Side-chain replacements in a minibinder against an MmcQ/YjbR family protein

The target is an MmcQ/YjbR family DNA-binding protein.

Target sequence: MATLDDLRRTAERMPGSEERSTTGGAAWFVRGKPYAWECHPWPSVPADMREVIAAELVVGVKVADQVDALALVEMMPDVFLRTTTPWGEPKVAFRMAGIDDDHLIELVTEAWRMQAPKYLRREFDGEDG

Starting binder sequence: MEDELRRLLEELVRAGKGERALEVRGRIYEILFSVRPSIEEFEEFRELLLELVRLAERAGRYTAEIEGTVKRMLRIARAAYER

Co-folded model of the target and the binder:
């Protein structure tokens, strides 16, 4: 079971990462670009997804492309929720109760990599080995 | 199955970026799902696929590191298929 504190600890390892408080919850940015966020049950969210978000902690992350997002949902449909926002950048949402720490670390790190500029990615890679 | 997967991975390396590369990635996942991977197998394969794309972009050619990544991905799919 992954917690919001697990997400915060993971994000603190990402160079240039900044947590912001938004009206929808916590969100994580690198150089002004969001890569992870707490999902909020906005009225515009489809009713079935909104019910899940209202009942438990759901987190959204950037992913590589729409193929990546669909693959995650296909493989783990009880954990990943397909977003219905067709505009903008590829993303996916997931239930924190359904994910372990290692998988959370992987998803958050990859999301950060997709938004981070090259010099920060090099800093991360050099410090990790 | 494995021969087709290798051809698609090699094609992905050659395609670089764009709509062709996206189409190839979709076909790669179709094959992976056909062998019913475990969650761990899927996660490892997905990570390697992302790394393969980064390696191809950086090198601009087919390198030994790319070949190694492809071989690891084929081993994952083979393990799932033979189970």
């Amino acid at each position: 079971m992954a917690t919001l504190d697990d997400l915060r600890r993971t994000a603190e390892r990402m160079p240039g990462s900044e947590e912001r408080s938004t009206t929808g919850g916590a969100a994580w940015f690198v150089r002004g670009k969001p890569y992870a966020w707490e999902c909020h049950p906005w009225p515009s969210v489809p009713a079935d997804m909104r019910e899940v978000i209202a009942a438990e902690l759901v987190v959204g992350v950037k992913v590589a492309d729409q193929v990546d997002a669909l693959a995650l949902v296909e493989m783990m449909p009880d954990v990943f929720l397909r977003t219905t926002t067709p505009w903008g950048e590829p993303k996916v949402a997931f239930r924190m109760a359904g994910i372990d720490d290692d998988h959370l670390i992987e998803l958050v790190t990859e999301a950060w990599r997709m938004q981070a500029p090259k010099y920060l990615r090099r800093e991360f890679d050099g410090e990790d080995g | 199955m494995e021969d087709e997967l290798r051809r698609l991975l090699e094609e992905l390396v050659r395609a670089g970026k764009g709509e062709r590369a996206l189409e190839v990635r979709g076909r790669i996942y179709e094959i992976l799902f056909s062998v019913r991977p475990s969650i761990e197998e899927f996660e490892e394969f997905r990570e390697l696929l992302l790394e393969l794309v980064r390696l191809a972009e950086r090198a601009g050619r087919y390198t030994a590191e790319i070949e190694g990544t492809v071989k690891r991905m084929l081993r994952i799919a083979r393990a799932a298929y033979e189970r």

All structures and binding outcomes here come from computer prediction, and none has been measured.

Is the R46P variant, altered in the binder's third helix, predicted to strengthen or weaken binding to the target?

Result: Predicted to weaken it greatly. In the starting design, R46 forms a salt bridge with target D68 and rests against target L72. With proline, the binder cannot be placed reliably. Proline removes the charge and tends to break helices, and either could be responsible.

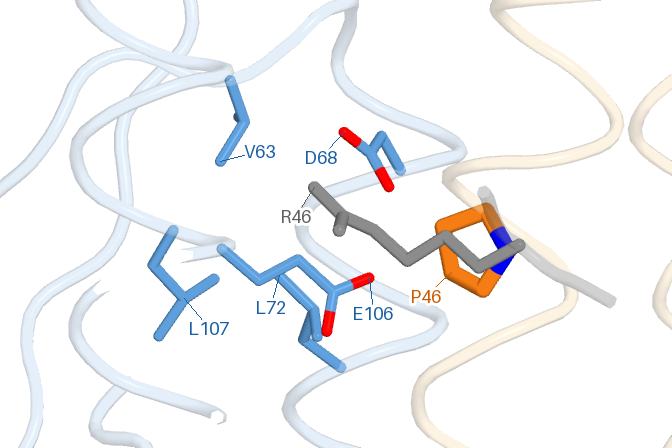
R46P laid onto the earlier pose, with the old side chain gray, the new one orange and target residues, including D68 and L72, blue. Throughout, dashed lines are the polar contacts of just the one model drawn; a bond that most other predictions lack is treated as absent in the text.

Does F42Y, a turn earlier in that helix, affect how the binder binds the target?

Result: It seems to: predicted binding weakens sharply. F42 nestles among target A71, L72, M75 and M76, whereas the tyrosine variant has no dependable docking position. The added hydroxyl may be hard to accommodate in such nonpolar surroundings.

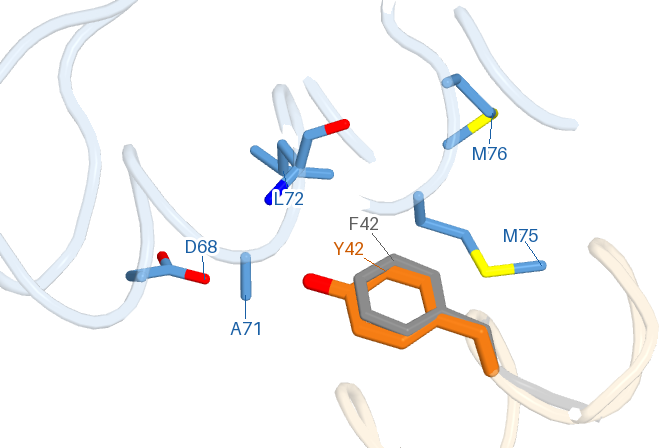
F42Y superposed on the earlier pose, beside target D68, A71, L72, M75 and M76.

Is E47R, also in the third helix, likely to strengthen binding?

Result: Yes, the predicted gain is large. E47 puts a negative charge near target E106, and the arginine only grazes that residue, so relief of repulsion is a plausible explanation. Meanwhile target E110 changes salt-bridge partners, from binder R54 to R46. This variant becomes the best design so far, and E47R is carried forward.

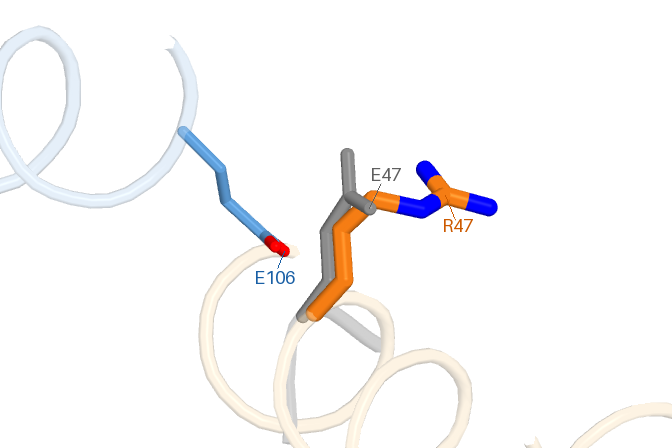
E47R next to target E106.

Is R46F, which puts an aromatic ring on the third helix, predicted to strengthen or weaken binding?

Result: Predicted to weaken it severely. R46 now bridges to both D68 and E110 of the target while touching L72. Phenylalanine yields no trustworthy model of the complex. A ring could in principle lie against leucine, but it cannot pair with either carboxylate.

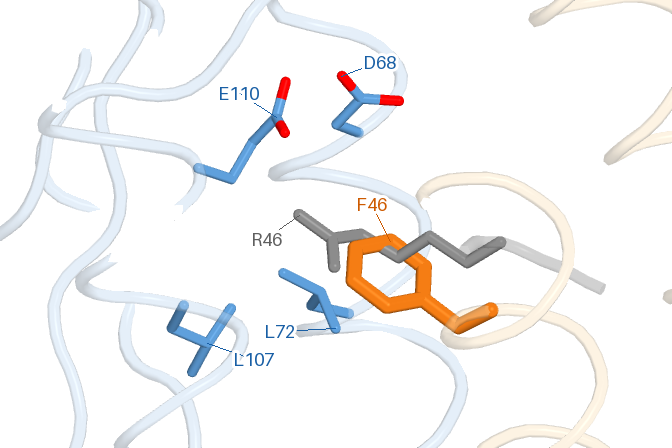
R46F among target D68, L72, L107 and E110.

Does R46K, which keeps the positive charge there, affect binding?

Result: It appears to: modelled binding is much weaker. Where arginine reaches target D68, E110 and L72, lysine leaves the binder's placement uncertain. Charge alone seems insufficient, perhaps because arginine's longer reach and broad guanidinium group offer hydrogen bonds that a single amine cannot match.

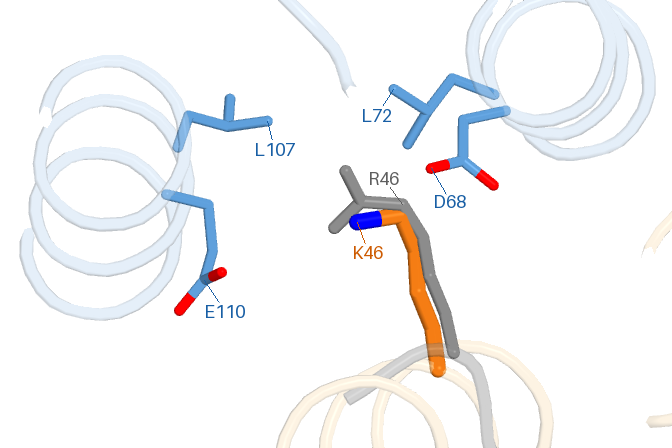
R46K with target D68, L72, L107 and E110.

Is R46V, with its small nonpolar side chain, likely to strengthen binding?

Result: No, it is expected to weaken it a great deal. No reliable arrangement of the two proteins emerges. Valine cannot form arginine's salt bridges to target D68 and E110, and its branching close to the backbone may also suit the helix poorly.

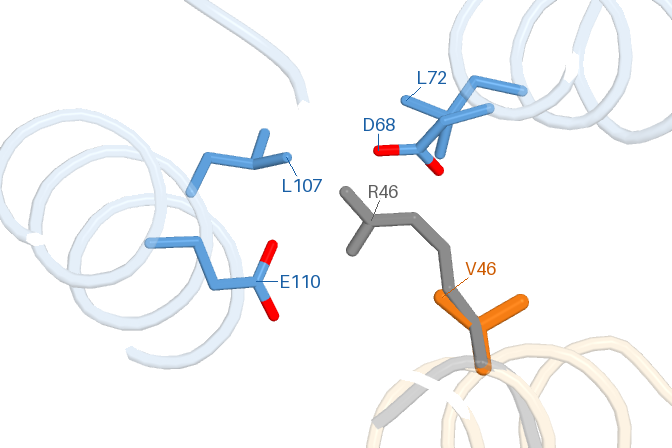
R46V overlaid on the earlier pose, near target D68, L72, L107 and E110.

Is P37I, in the loop between the binder's second and third helices, predicted to strengthen or weaken binding?

Result: Predicted to weaken it substantially. Proline and isoleucine both lie against target M75, so the local contact does not explain the drop. Elsewhere, binder E43 loses its hydrogen bond to target H103. Proline's rigidity may help the loop position the third helix.

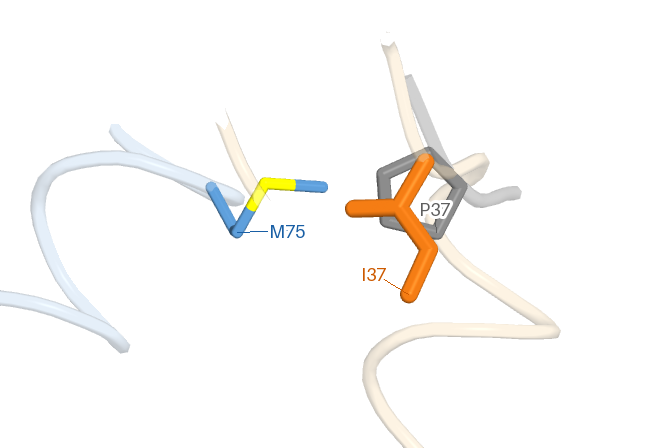
P37I beside target M75.

Does R25N, in the binder's second helix, make a difference to binding?

Result: It seems to: computed binding falls steeply. R25 makes a salt bridge with target D65, and with asparagine the prediction fails to settle on a complex. A short, neutral amide is probably a poor substitute for a long cation opposite this aspartate.

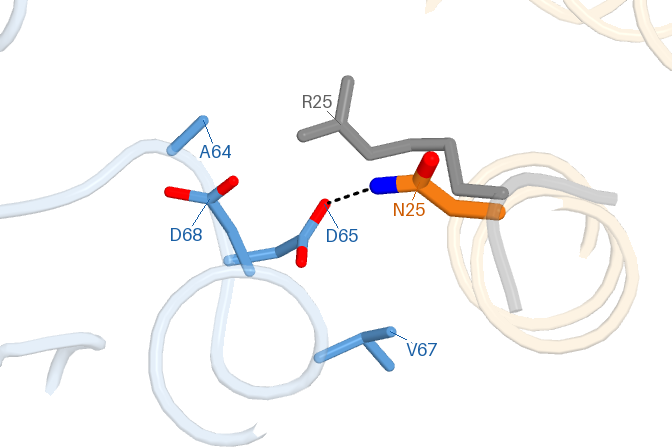
R25N with target A64, D65, V67 and D68.

Is I39P, near the start of the third helix, likely to strengthen binding?

Result: No, a large loss is predicted. I39 leans on target M76, while proline meets M75 instead, and a distant salt bridge between binder R58 and target E127 disappears. The compact ring may cover the methionines less well or shift the helix.

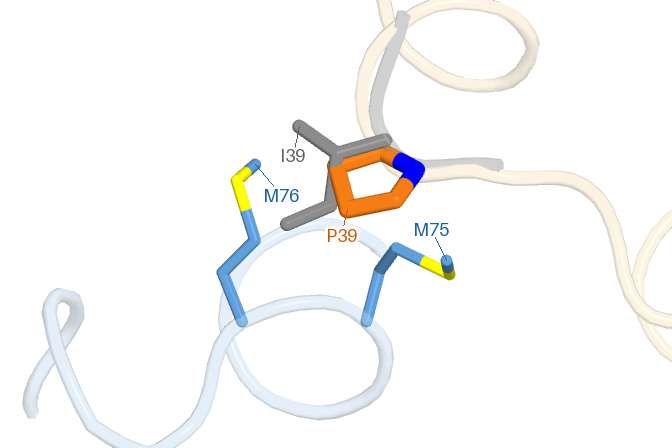
I39P alongside target M75 and M76.

Back in the loop, is the P37M variant predicted to bind more strongly or more weakly?

Result: Far more weakly, by prediction. P37 touches target M75, but the methionine variant is placed too uncertainly for its contacts to be read. As with isoleucine, a nonpolar side chain is not enough, which suggests that proline's backbone constraint matters.

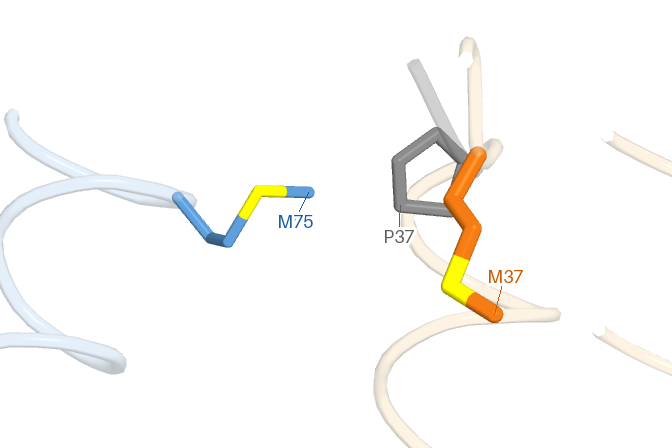
P37M near target M75.

Does F42M, in the third helix, change how well the binder holds the target?

Result: Apparently so: predicted binding drops heavily. Of the ring's target partners, A71, L72, M75 and M76, methionine keeps only M75. Binder R46 now touches M75 too, and R58 loses its bridge to target E127. A flexible chain probably fills this site less well than a broad ring.

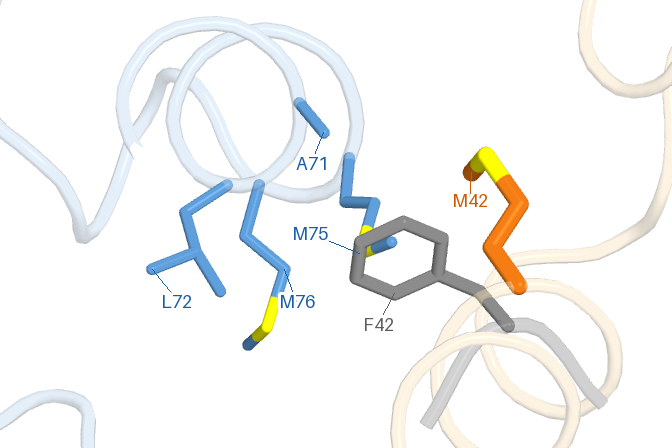
F42M amid target A71, L72, M75 and M76.

Is R25K, exchanging one cation for another in the second helix, likely to strengthen binding?

Result: Yes, predicted binding improves. Lysine preserves the salt bridge to target D65 and adds contact with target V67, plausibly through its hydrocarbon stem. The exchange that fares badly at position 46 thus suits position 25. The best design so far now carries R25K and E47R.

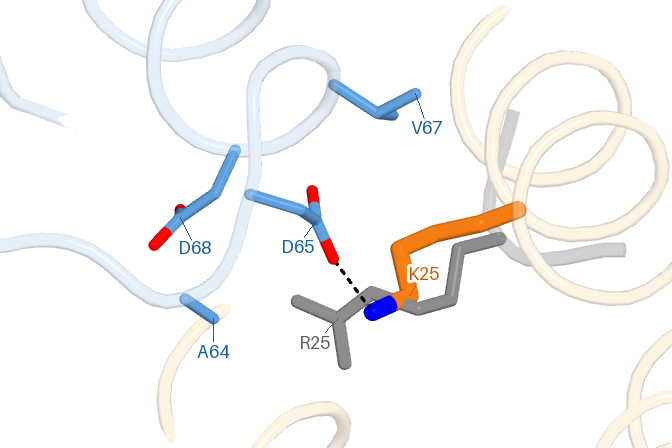
R25K beside target A64, D65, V67 and D68.

Is K25T, at that same position, predicted to strengthen or weaken binding?

Result: Predicted to weaken it greatly. Lysine engages target D65 and V67, whereas threonine gives no convincing bound structure. Like asparagine it is short and uncharged, supporting the inference that this position needs both reach and positive charge.

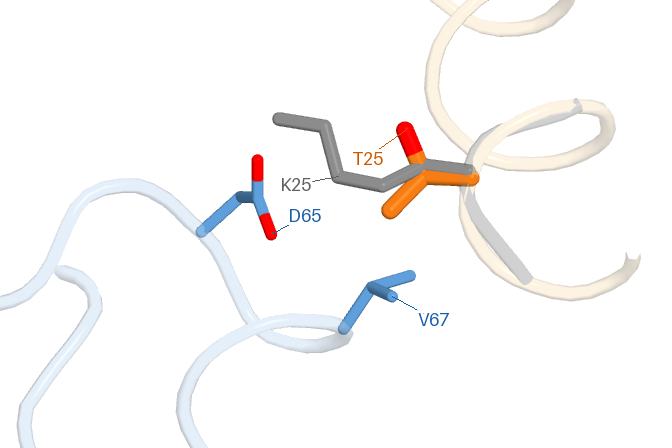
K25T laid onto the earlier pose, with target D65 and V67.

Does the loop replacement P37M affect binding now that the binder has K25?

Result: It seems to: modelled binding is again much weaker. Methionine only brushes target M75, on which proline rests. Target D68 also loses its salt bridge with binder R46 and gains one with K25. Changing the loop may therefore disturb contacts well beyond it.

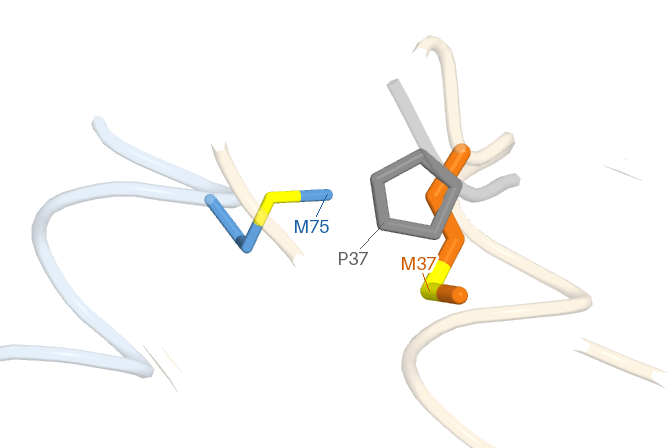
P37M in the K25 design, next to target M75.

Is F42L, another nonpolar replacement in the third helix, likely to strengthen binding?

Result: No, it is predicted to weaken it drastically. Phenylalanine contacts target A71, L72, M75 and M76, but leucine has no consistent partner, and the binder sits differently on the target. Together with tyrosine and methionine, this points to a site that prefers phenylalanine's particular shape.

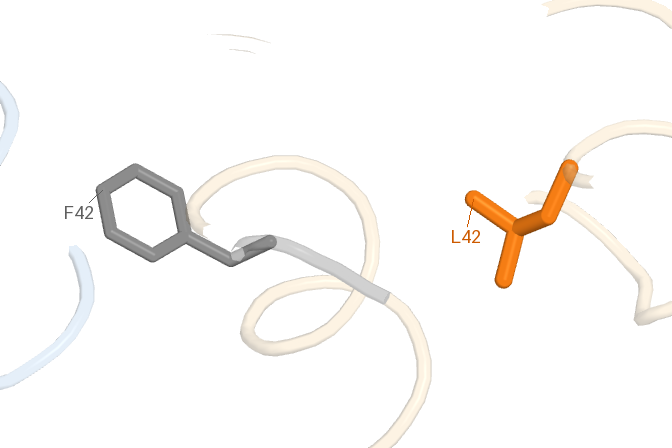
F42L with the old binder laid onto the new pose, and no target residue near enough to draw.

Is R46N, placing a neutral polar group on the third helix, predicted to strengthen or weaken binding?

Result: Predicted to weaken it by a wide margin. Asparagine loses the bridges to target D68 and E110 and scarcely reaches L72, while binder F42 parts from target M76. Binder K25 picks up D68, and binder E43 is no longer close to the like-charged target E106, but these shifts apparently cannot make up for the arginine.

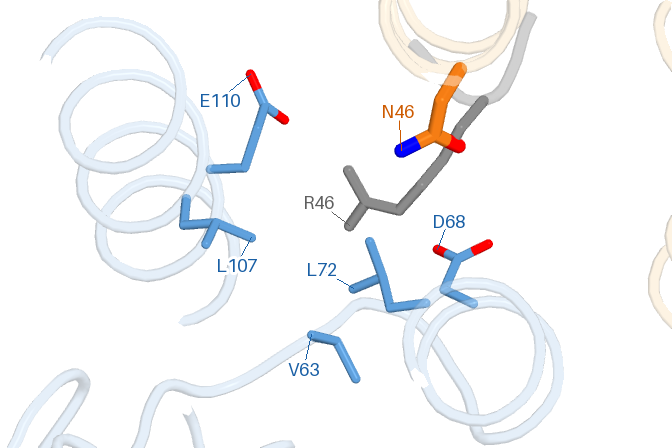
R46N among target V63, D68, L72, L107 and E110.

Does E43F, trading an acid for a ring in the third helix, affect binding?

Result: It seems to: predicted binding improves. E43 sits near the negative charge of target E106, whereas phenylalanine settles against target L72, M76, H103 and L107. Less repulsion and more buried nonpolar surface probably both help. Binder I39 gains contact with target M75, and binder E40 hydrogen-bonds to H103, though it also nears the like-charged target D100. The variant is kept despite losing three binder-to-target contacts: P37 with M75, F42 with M76, and the R46 bridge to E110.

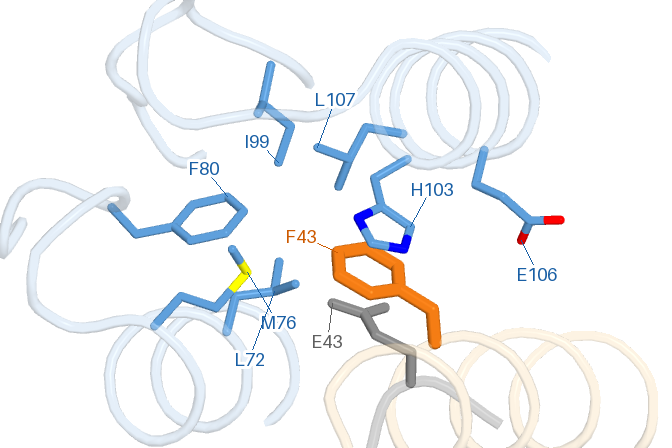
E43F with target residues including L72, M76, H103, E106 and L107.

The best design overall combines R25K, F43 from E43F, and E47R. It is predicted to bind far better than the starting design, and its interface is modelled with confidence.

Final binder sequence: MEDELRRLLEELVRAGKGERALEVKGRIYEILFSVRPSIEEFFEFRRLLLELVRLAERAGRYTAEIEGTVKRMLRIARAAYER

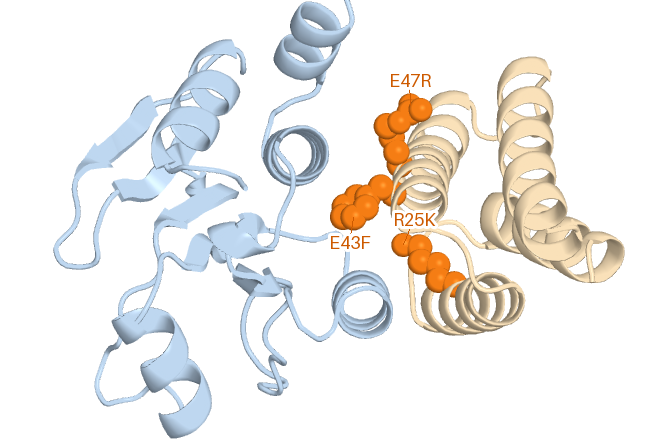
The whole final complex, with the target pale blue, the binder pale orange, and the side chains from R25K, E43F and E47R as orange spheres.

What, then, does this target want from a binder? The predictions favor nonpolar side chains over the target patch formed by A71, L72, M75, M76 and L107. Phenylalanines at binder positions 42 and 43 cover it, with isoleucine at 39 alongside. On the second helix, binder L22, Y29 and F33 extend the contact from target V67 to M75, although no variant tests them.

Around that patch, the predictions favor positive side chains facing the target's acids: lysine at 25 for D65, arginine at 46 for D68, and arginine at 47 near E106. Binder R54, also untested, pairs with target E110 in the final design.

They disfavor glutamate at binder positions 43 and 47 near target E106, short neutral residues at 25, and proline at 39. They also favor leaving binder P37, F42 and R46 in place, since every replacement tried there, even one as conservative as F42Y or R46K, brings a large predicted loss.